Scientist: The surface this binder covers is a mostly helical face of a bacterial ferredoxin, where hydrophobic side chains lie among a few charged ones. The binder is a 92-residue minibinder.

The target sequence is: MSHHLTEAVKACITACDECATECGNCFTHMVGKESSNDCPACCIECAAMCRMCADAMARNSPFQKEICALCAKICDWCAEQCDAHDMDHCKRCAEACRRCAEACRSMGG

The starting binder is: GALEALAAFSEEAIEEAEGFSGEDMDNAFDLYQALAQEAFDRMSEALRGASEEEAEEVLEIYMREMRALFRFQRRALRNSPSFRRRMVRALS

Computed backbone of the complex, before any changes:
């Protein structure tokens, strides 16, 4: 039986979980407020994708590389949207999204 | 074949998302969640049998569907206090 949960896989799962948490926090603080871009709506998509990606890796899904590649793209988008807002929860979210995107890209490489 | 079936289901889901009016936005959260989960499940199952070339097309189909769902989500966030409350709860 091969050991799937290597340190690299666990680090990526952690990055996805942290990203989902920060996206949820950003959404909660921004919902209902005026926004000129896709924040905080993008946080819904990013949080959901990060949870799906973490779950796929935890289950050793045969599709995890494809799911991670998609997650990285969504995280890049969300980071860009949140970077446009100069608030602590938006900055934390953007940073978590960038870390998650980088980790997810490494899972495809 | 399988890609044609995936595209057909995806187009049906897109039509449902785009046709959803503000008249029944109290049900928007449940519909959004169902459509989002179904889109992901269809993509995941389609990848199961896909060649490397087909996988790219599968992801393209999924992304088109997700863009339509994002437009739906934006309308729901704007027009439905219940959608906002339930989404906060779901993400907390």
């Amino acid at each position: 039986m091969s050991h799937h949960l290597t340190e690299a896989v666990k680090a990526c799962i952690t990055a996805c979980d942290e990203c989902a948490t920060e996206c949820g926090n950003c959404f909660t603080h921004m919902v209902g407020k005026e926004s000129s871009n896709d924040c905080p709506a993008c946080c819904i998509e990013c949080a959901a994708m990060c949870r799906m990606c973490a779950d796929a890796m935890a289950r050793n899904s045969p599709f995890q590389k494809e799911i991670c590649a998609l997650c990285a793209k969504i995280c890049d988008w969300c980071a860009e949207q949140c970077d446009a807002h100069d608030m602590d929860h938006c900055k934390r979210c953007a940073e978590a999204c960038r870390r998650c995107a980088e980790a997810c890209r490494s899972m495809g490489g | 074949g399988a890609l044609e079936a995936l595209a057909a289901f995806s187009e049906e889901a897109i039509e449902e998302a785009e046709g959803f009016s503000g008249e029944d936005m109290d049900n928007a959260f449940d519909l959004y969640q169902a459509l989002a989960q179904e889109a992901f499940d269809r993509m995941s199952e389609a990848l199961r049998g896909a060649s490397e070339e087909e996988a790219e097309e599968v992801l393209e189909i999924y992304m088109r569907e997700m863009r339509a769902l994002f437009r739906f989500q934006r309308r729901a966030l704007r027009n439905s206090p219940s959608f906002r409350r339930r989404m906060v709860r779901a993400l907390s």

What are the comparisons based on?

Colleague: All structures and binding effects here are computed, not measured. Each design is compared with the parent sequence, meaning the best one so far.

Scientist: Take Y32H/Q73A. Binder Tyr32 on helix 2 and Gln73 on helix 3 both touch target Ile44 and hydrogen-bond to Glu45. Gln73 also bonds to the target's Ala41 backbone. What happens?

Colleague: The modelled interaction gets stronger, and this becomes the parent sequence. His32 keeps the Glu45 bond, while Ala73 only grazes Ile44 and Glu45. Binder Met43 and Phe83 gain contacts with target Leu70 and Ile44, respectively. Smaller side chains may let the helices settle closer, though neither substitution can be credited alone.

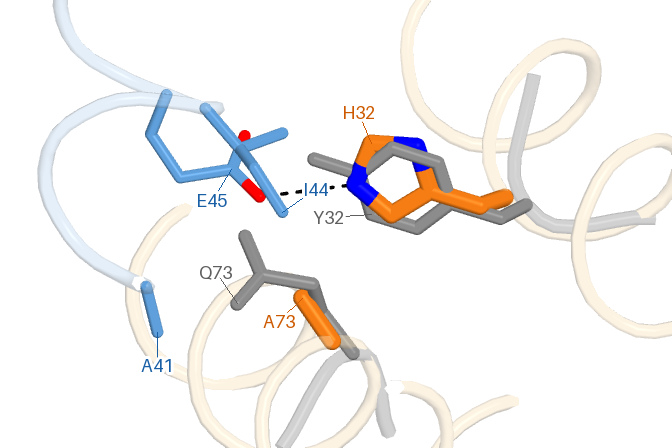
Y32H/Q73A near target Ala41, Ile44 and Glu45, with old side chains gray, new ones orange and target residues blue. In every panel, a dashed line is a polar contact in that particular model; the description keeps to bonds found in a majority of the models.

Scientist: What about F40Y? Phe40, on binder helix 2, rests against target Met52 and Ile67.

Colleague: Predicted binding is about the same, so Phe40 stays. Tyrosine keeps Met52 but loses Ile67, and binder Met43 leaves target Leu70. The hydroxyl seems to offer nothing in this nonpolar patch.

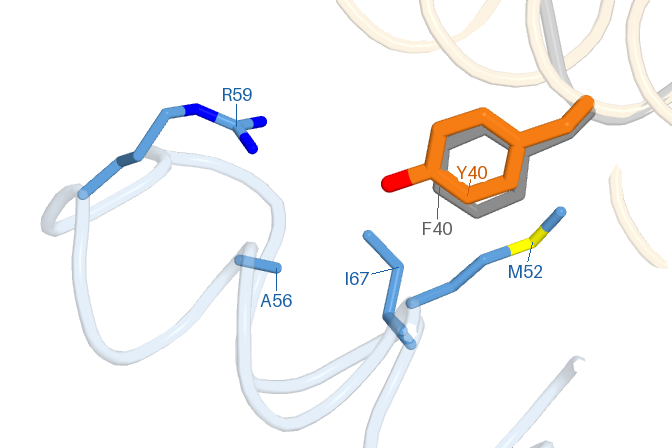
F40Y with target Met52, Ala56, Arg59 and Ile67.

Scientist: And M63F, where the methionine on binder helix 3 meets target Leu70?

Colleague: That is predicted to diminish binding sharply. The ring hardly reaches Leu70, suggesting that a flexible chain fits where a rigid aromatic cannot.

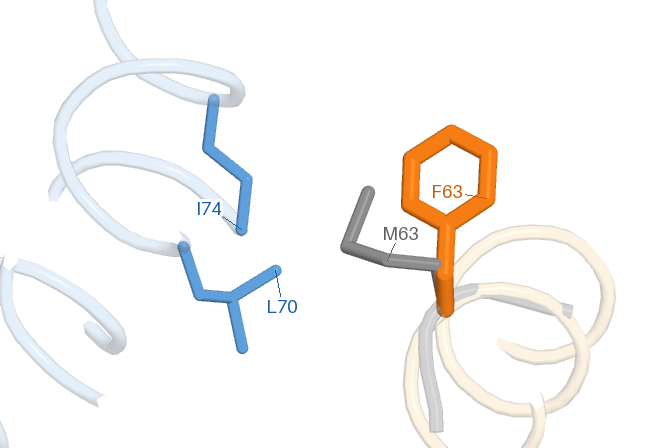
M63F beside target Leu70 and Ile74.

Scientist: On binder helix 4, Leu91 touches target Phe27 and Ile44. What does L91M do?

Colleague: It leaves the modelled interaction essentially unchanged and is not kept. Methionine holds both contacts and adds target Gly24 and Cys43, so touching more residues is not automatically a gain.

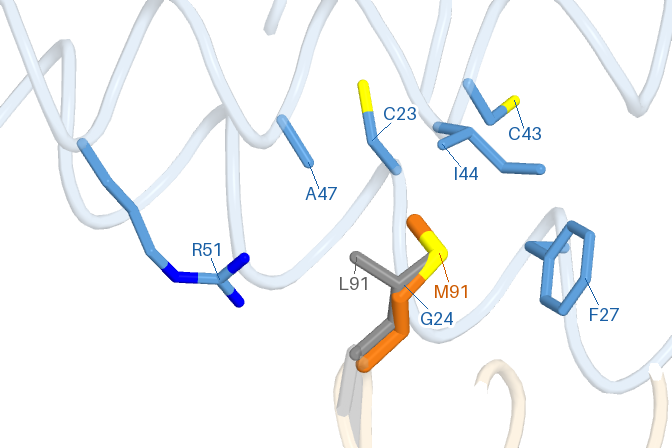
L91M among target residues including Gly24, Phe27, Cys43 and Ile44.

Scientist: Ser44 on binder helix 2 just brushes target Phe63. How does S44E fare?

Colleague: No real change is predicted, and serine stays. Glutamate forms a salt bridge with target Arg59, hydrogen-bonds to Ser61 and lies against Phe63 and Ile67. Other binder contacts around target Phe27 and Ile44 are both gained and lost, which may offset the benefit.

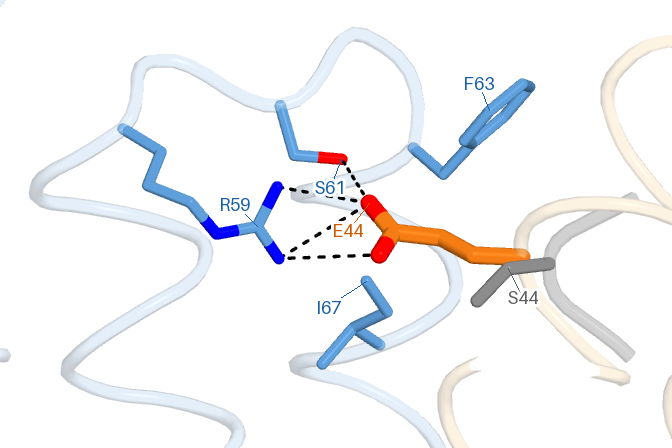
S44E with target Arg59, Ser61, Phe63 and Ile67.

Scientist: L47P changes a leucine on binder helix 2 that contacts target Phe63 and Glu66. What follows?

Colleague: It is expected to hurt badly. The binder can no longer be placed reliably on the target. Proline lacks a backbone amide hydrogen and probably distorts the helix, besides removing leucine's packing.

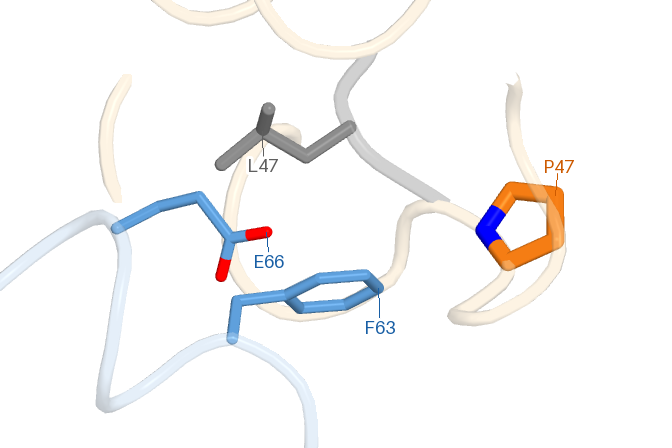
L47P laid onto the earlier design's pose, beside target Phe63 and Glu66.

Scientist: Arg48, in the adjoining binder loop, also leans on target Phe63. What about R48W?

Colleague: The modelled interaction gets much weaker. No dependable bound arrangement emerges, so contacts cannot explain why. Perhaps the loop cannot accommodate such a broad ring.

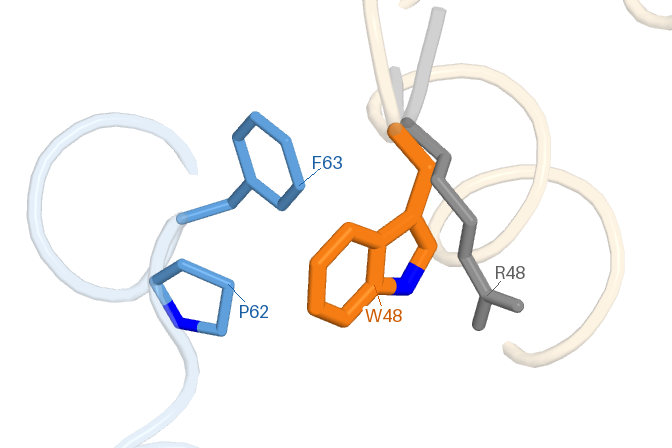
R48W near target Pro62 and Phe63.

Scientist: And M87F? Met87 on binder helix 4 sits against target Phe27 and Ile44.

Colleague: A large drop in binding is predicted. The binder's placement becomes uncertain, but one inference is that this site needs methionine's pliability as well as its hydrophobicity.

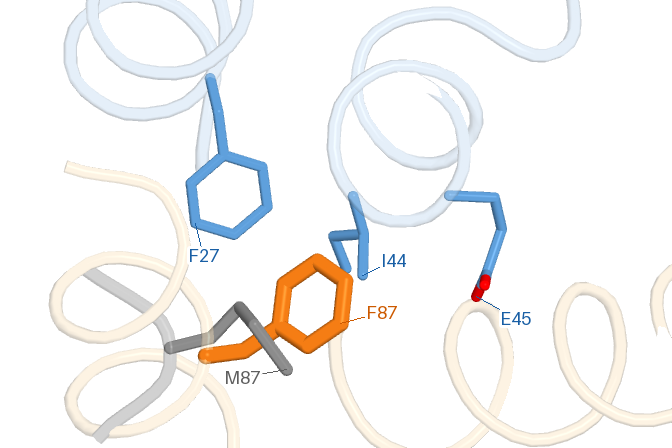
M87F overlaid on the earlier design's pose, with target Phe27, Ile44 and Glu45.

Scientist: Consider L47M/F70Y. Binder Leu47 touches target Phe63 and Glu66, while Phe70 on binder helix 3 touches target Asp38, Ala41, Glu45 and Trp77.

Colleague: Together they are predicted to diminish binding greatly. Met47 loses Glu66, and Tyr70 gains a hydrogen bond to Asp38 but loses Glu45. Binder Met43 and Leu77 also part from target Leu70 and Ile44. Lost packing may outweigh the new bond, and either substitution could be responsible.

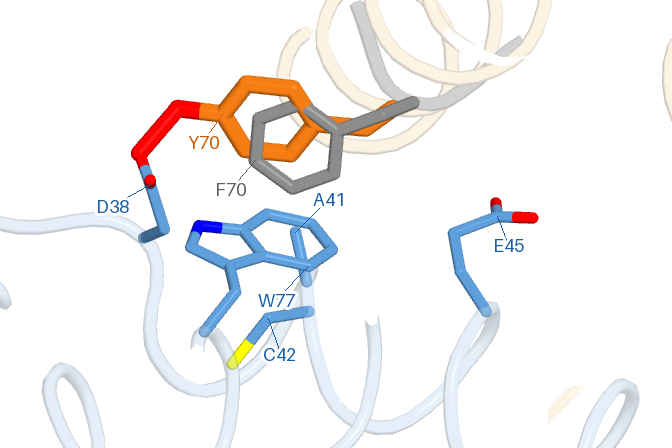
F70Y with target Asp38, Ala41, Cys42, Glu45 and Trp77.

Scientist: What does L59E do? Leu59 on binder helix 3 contacts target Glu66 and Leu70.

Colleague: It is predicted to boost binding and joins the parent sequence. Glu59 keeps Leu70. Binder Phe40 and Tyr62 now reach target Met49, and binder Met43 reaches target Ile67, although binder Phe70 loses target Glu45. The gain may come from a small shift across the interface.

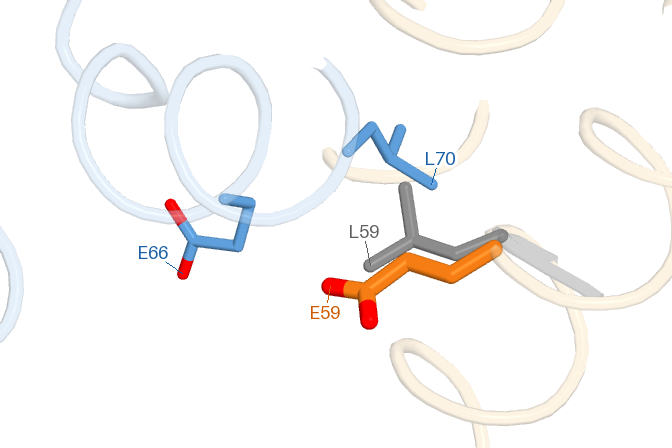
L59E beside target Glu66 and Leu70.

Scientist: Then E59D, shortening that glutamate against target Leu70?

Colleague: The modelled interaction gets weaker, so Glu59 stays. Aspartate keeps Leu70 and makes a salt bridge with target Lys73, while binder Leu91 loses target Gly24. Since the charge is the same, side-chain length or aspartate's poorer fit in helices may matter.

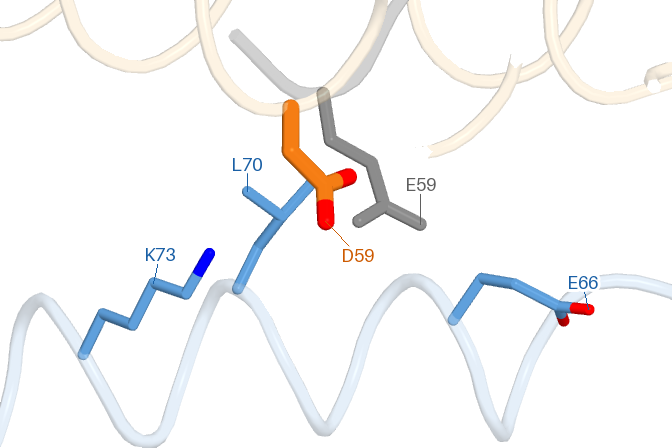
E59D with target Glu66, Leu70 and Lys73.

Scientist: Binder Ser44 now lightly touches target Phe63 and Ile67. How about S44D?

Colleague: Expected binding holds roughly level, and serine again remains. Aspartate only skims those residues and target Arg59 and Ser61. Neither acidic side chain appears to offer an advantage here.

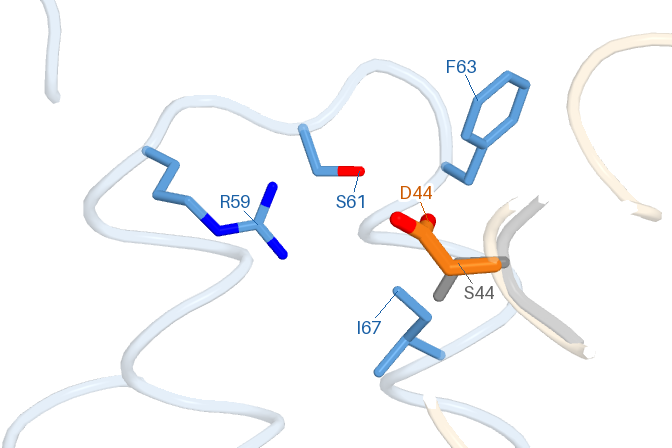
S44D near target Arg59, Ser61, Phe63 and Ile67.

Scientist: What of F40I/L77I? Binder Phe40 covers target Met49, Met52 and Ile67, and Leu77 on binder helix 3 meets target Phe27, Ala41 and Ile44.

Colleague: This design is expected to hurt binding severely. Ile40 retains only Met52, Ile77 loses Ile44, and binder Met43 loses target Ile67. Isoleucine branches near the backbone and may lack the reach, though the two effects cannot be separated.

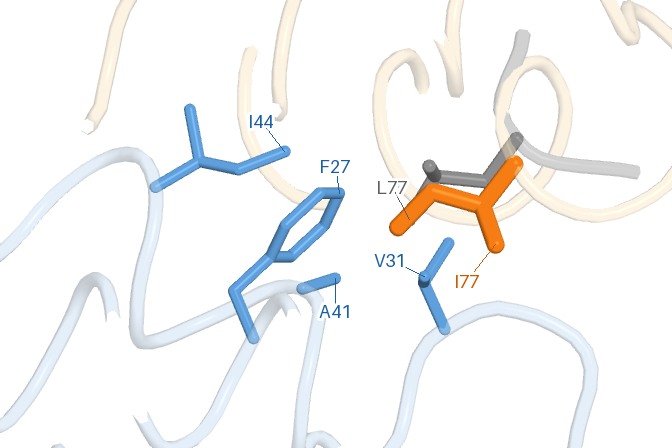
L77I with target Phe27, Val31, Ala41 and Ile44.

Scientist: And M66T/M87Q? Met66 on binder helix 3 contacts target Glu45, and binder Met87 contacts target Phe27 and Ile44.

Colleague: The modelled interaction gets far weaker, with no trustworthy placement of the binder. Making both side chains more polar plausibly removes useful packing, but neither substitution is isolated.

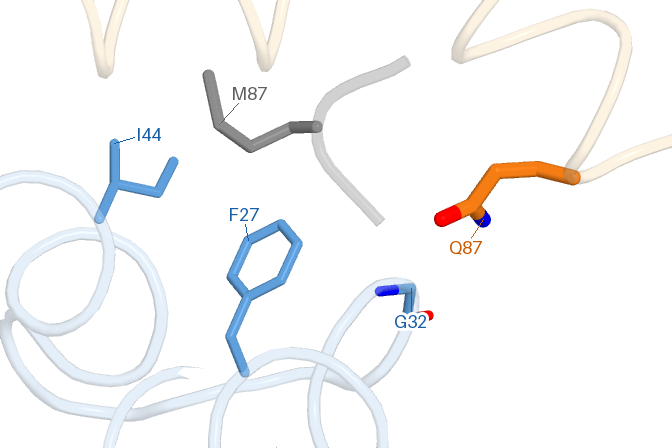
M87Q laid onto the earlier design's pose, near target Phe27, Gly32 and Ile44.

Scientist: Arg74 on binder helix 3 forms a salt bridge with target Asp38 and touches Ala41. What happens with R74F?

Colleague: Predicted binding falls steeply, and the bound arrangement is unresolved. Phenylalanine cannot pair with Asp38's charge, which is a likely cause.

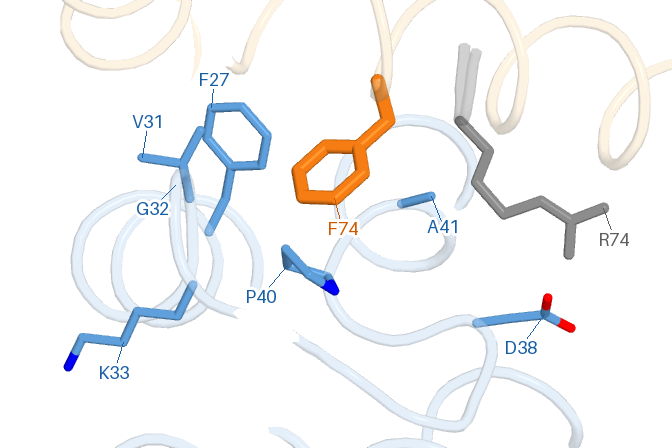
R74F among target residues including Val31, Asp38, Pro40 and Ala41.

Scientist: Take M63I/A73E. Binder Met63 lies against target Leu70 and Ile74, while binder Ala73 grazes target Ile44 and Glu45.

Colleague: The pair is predicted to diminish binding markedly. Ile63 loses Ile74, and Glu73 presses against Ile44 and Glu45, bringing negative charges together. Binder His32 also loses its bond to Glu45. Repulsion and poorer packing could both contribute.

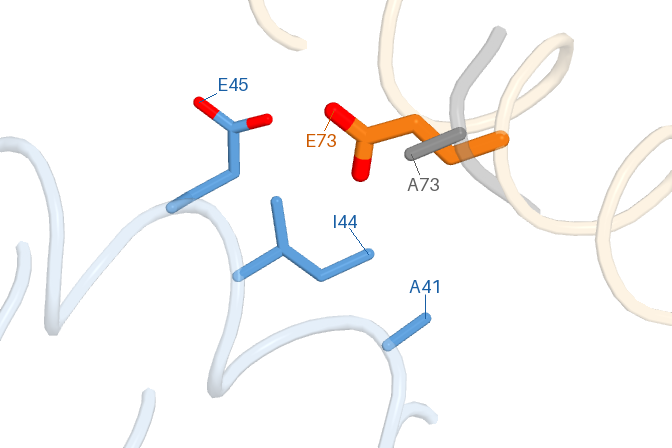
A73E beside target Ala41, Ile44 and Glu45.

Scientist: Arg67 on binder helix 3 has no consistent contact with the target. What about R67F?

Colleague: It is expected to help and enters the parent sequence. Phe67 meets target Trp77, as does binder Met66. Binder Leu77 gains target Pro40, while binder Leu91 loses target Gly24. The ring probably extends the hydrophobic cluster around the tryptophan.

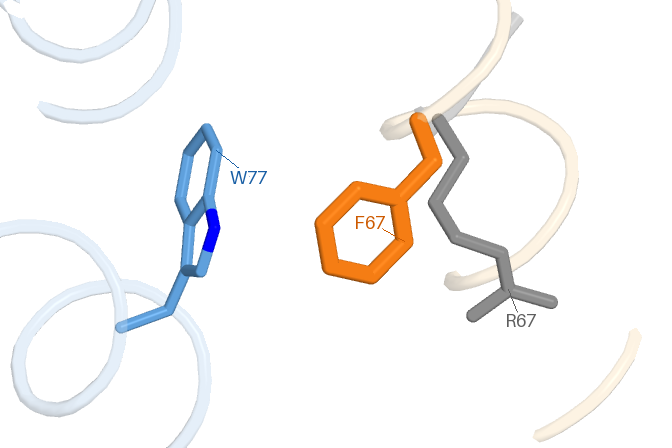
R67F next to target Trp77.

Scientist: And L69H, where the leucine on binder helix 3 only brushes target Glu45?

Colleague: It makes little predicted difference, so Leu69 stays. Histidine is similarly peripheral. Binder Phe70 and Arg74 regain target Glu45 and Ala41, while binder Leu77 loses target Pro40, changes that may cancel.

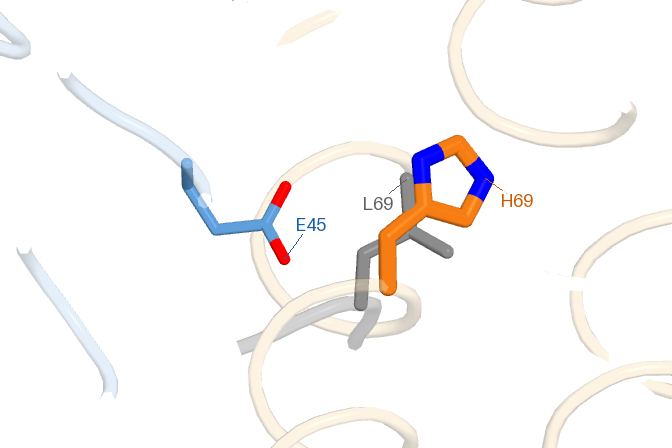
L69H near target Glu45.

Scientist: What does F67Q do to the binder ring resting on target Trp77?

Colleague: The modelled interaction gets weaker, and Phe67 is retained. Glutamine finds no lasting partner, and binder Met66 loses Trp77 too. This supports the inference that nonpolar packing matters here, since neither arginine nor glutamine supplies it.

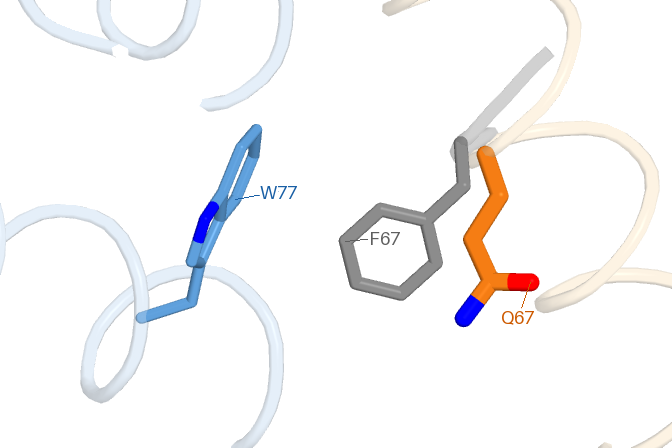
F67Q beside target Trp77.

Scientist: Which design comes out best overall?

Colleague: The one carrying Y32H/L59E/R67F/Q73A. Its interface is confidently modelled, and it is predicted to bind much more strongly than the start.

Its sequence is: GALEALAAFSEEAIEEAEGFSGEDMDNAFDLHQALAQEAFDRMSEALRGASEEEAEEVEEIYMREMFALFRFARRALRNSPSFRRRMVRALS

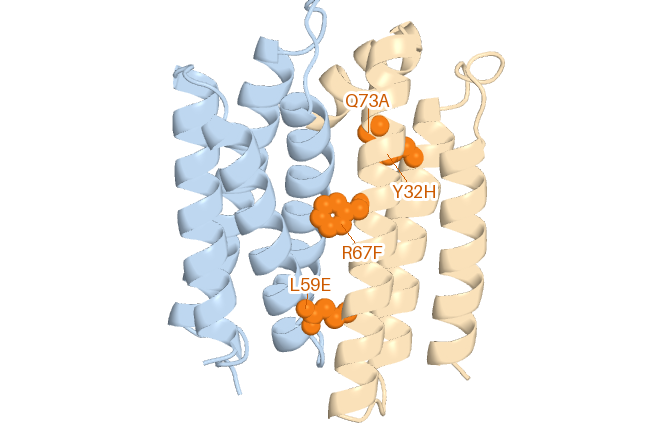
The whole final complex, with the target pale blue, the binder pale orange and side chains that differ from the start as orange spheres.

Scientist: So what does this target want from a binder?

Colleague: The predictions favor closely fitted hydrophobic side chains over three patches. Binder Leu77, Met87 and Leu91 cover target Phe27 and Ile44. Binder Phe40, Met43, Leu47 and Met63 cover the patch containing target Met52, Phe63, Ile67 and Leu70. Binder Met66, Phe67 and Phe70 surround target Trp77. Shape matters: phenylalanine is favored at binder position 67, but methionine does far better than phenylalanine at 63 and 87.

Among polar binder residues, the predictions favor Arg74 opposite target Asp38, Arg48 against target Phe63, and His32 bonded to target Glu45, accompanied by a small Ala73. Binder position 59 prefers glutamate, which pairs with target Lys73 in the final design.

They argue against proline at binder position 47, tryptophan at 48 and phenylalanine at 74. Paired substitutions also warn, less certainly, against isoleucine at 40, 63 or 77, polar residues at 66 or 87, and an acid at 73. The substitutions tried at binder positions 44, 69 and 91 leave predicted binding about where it was.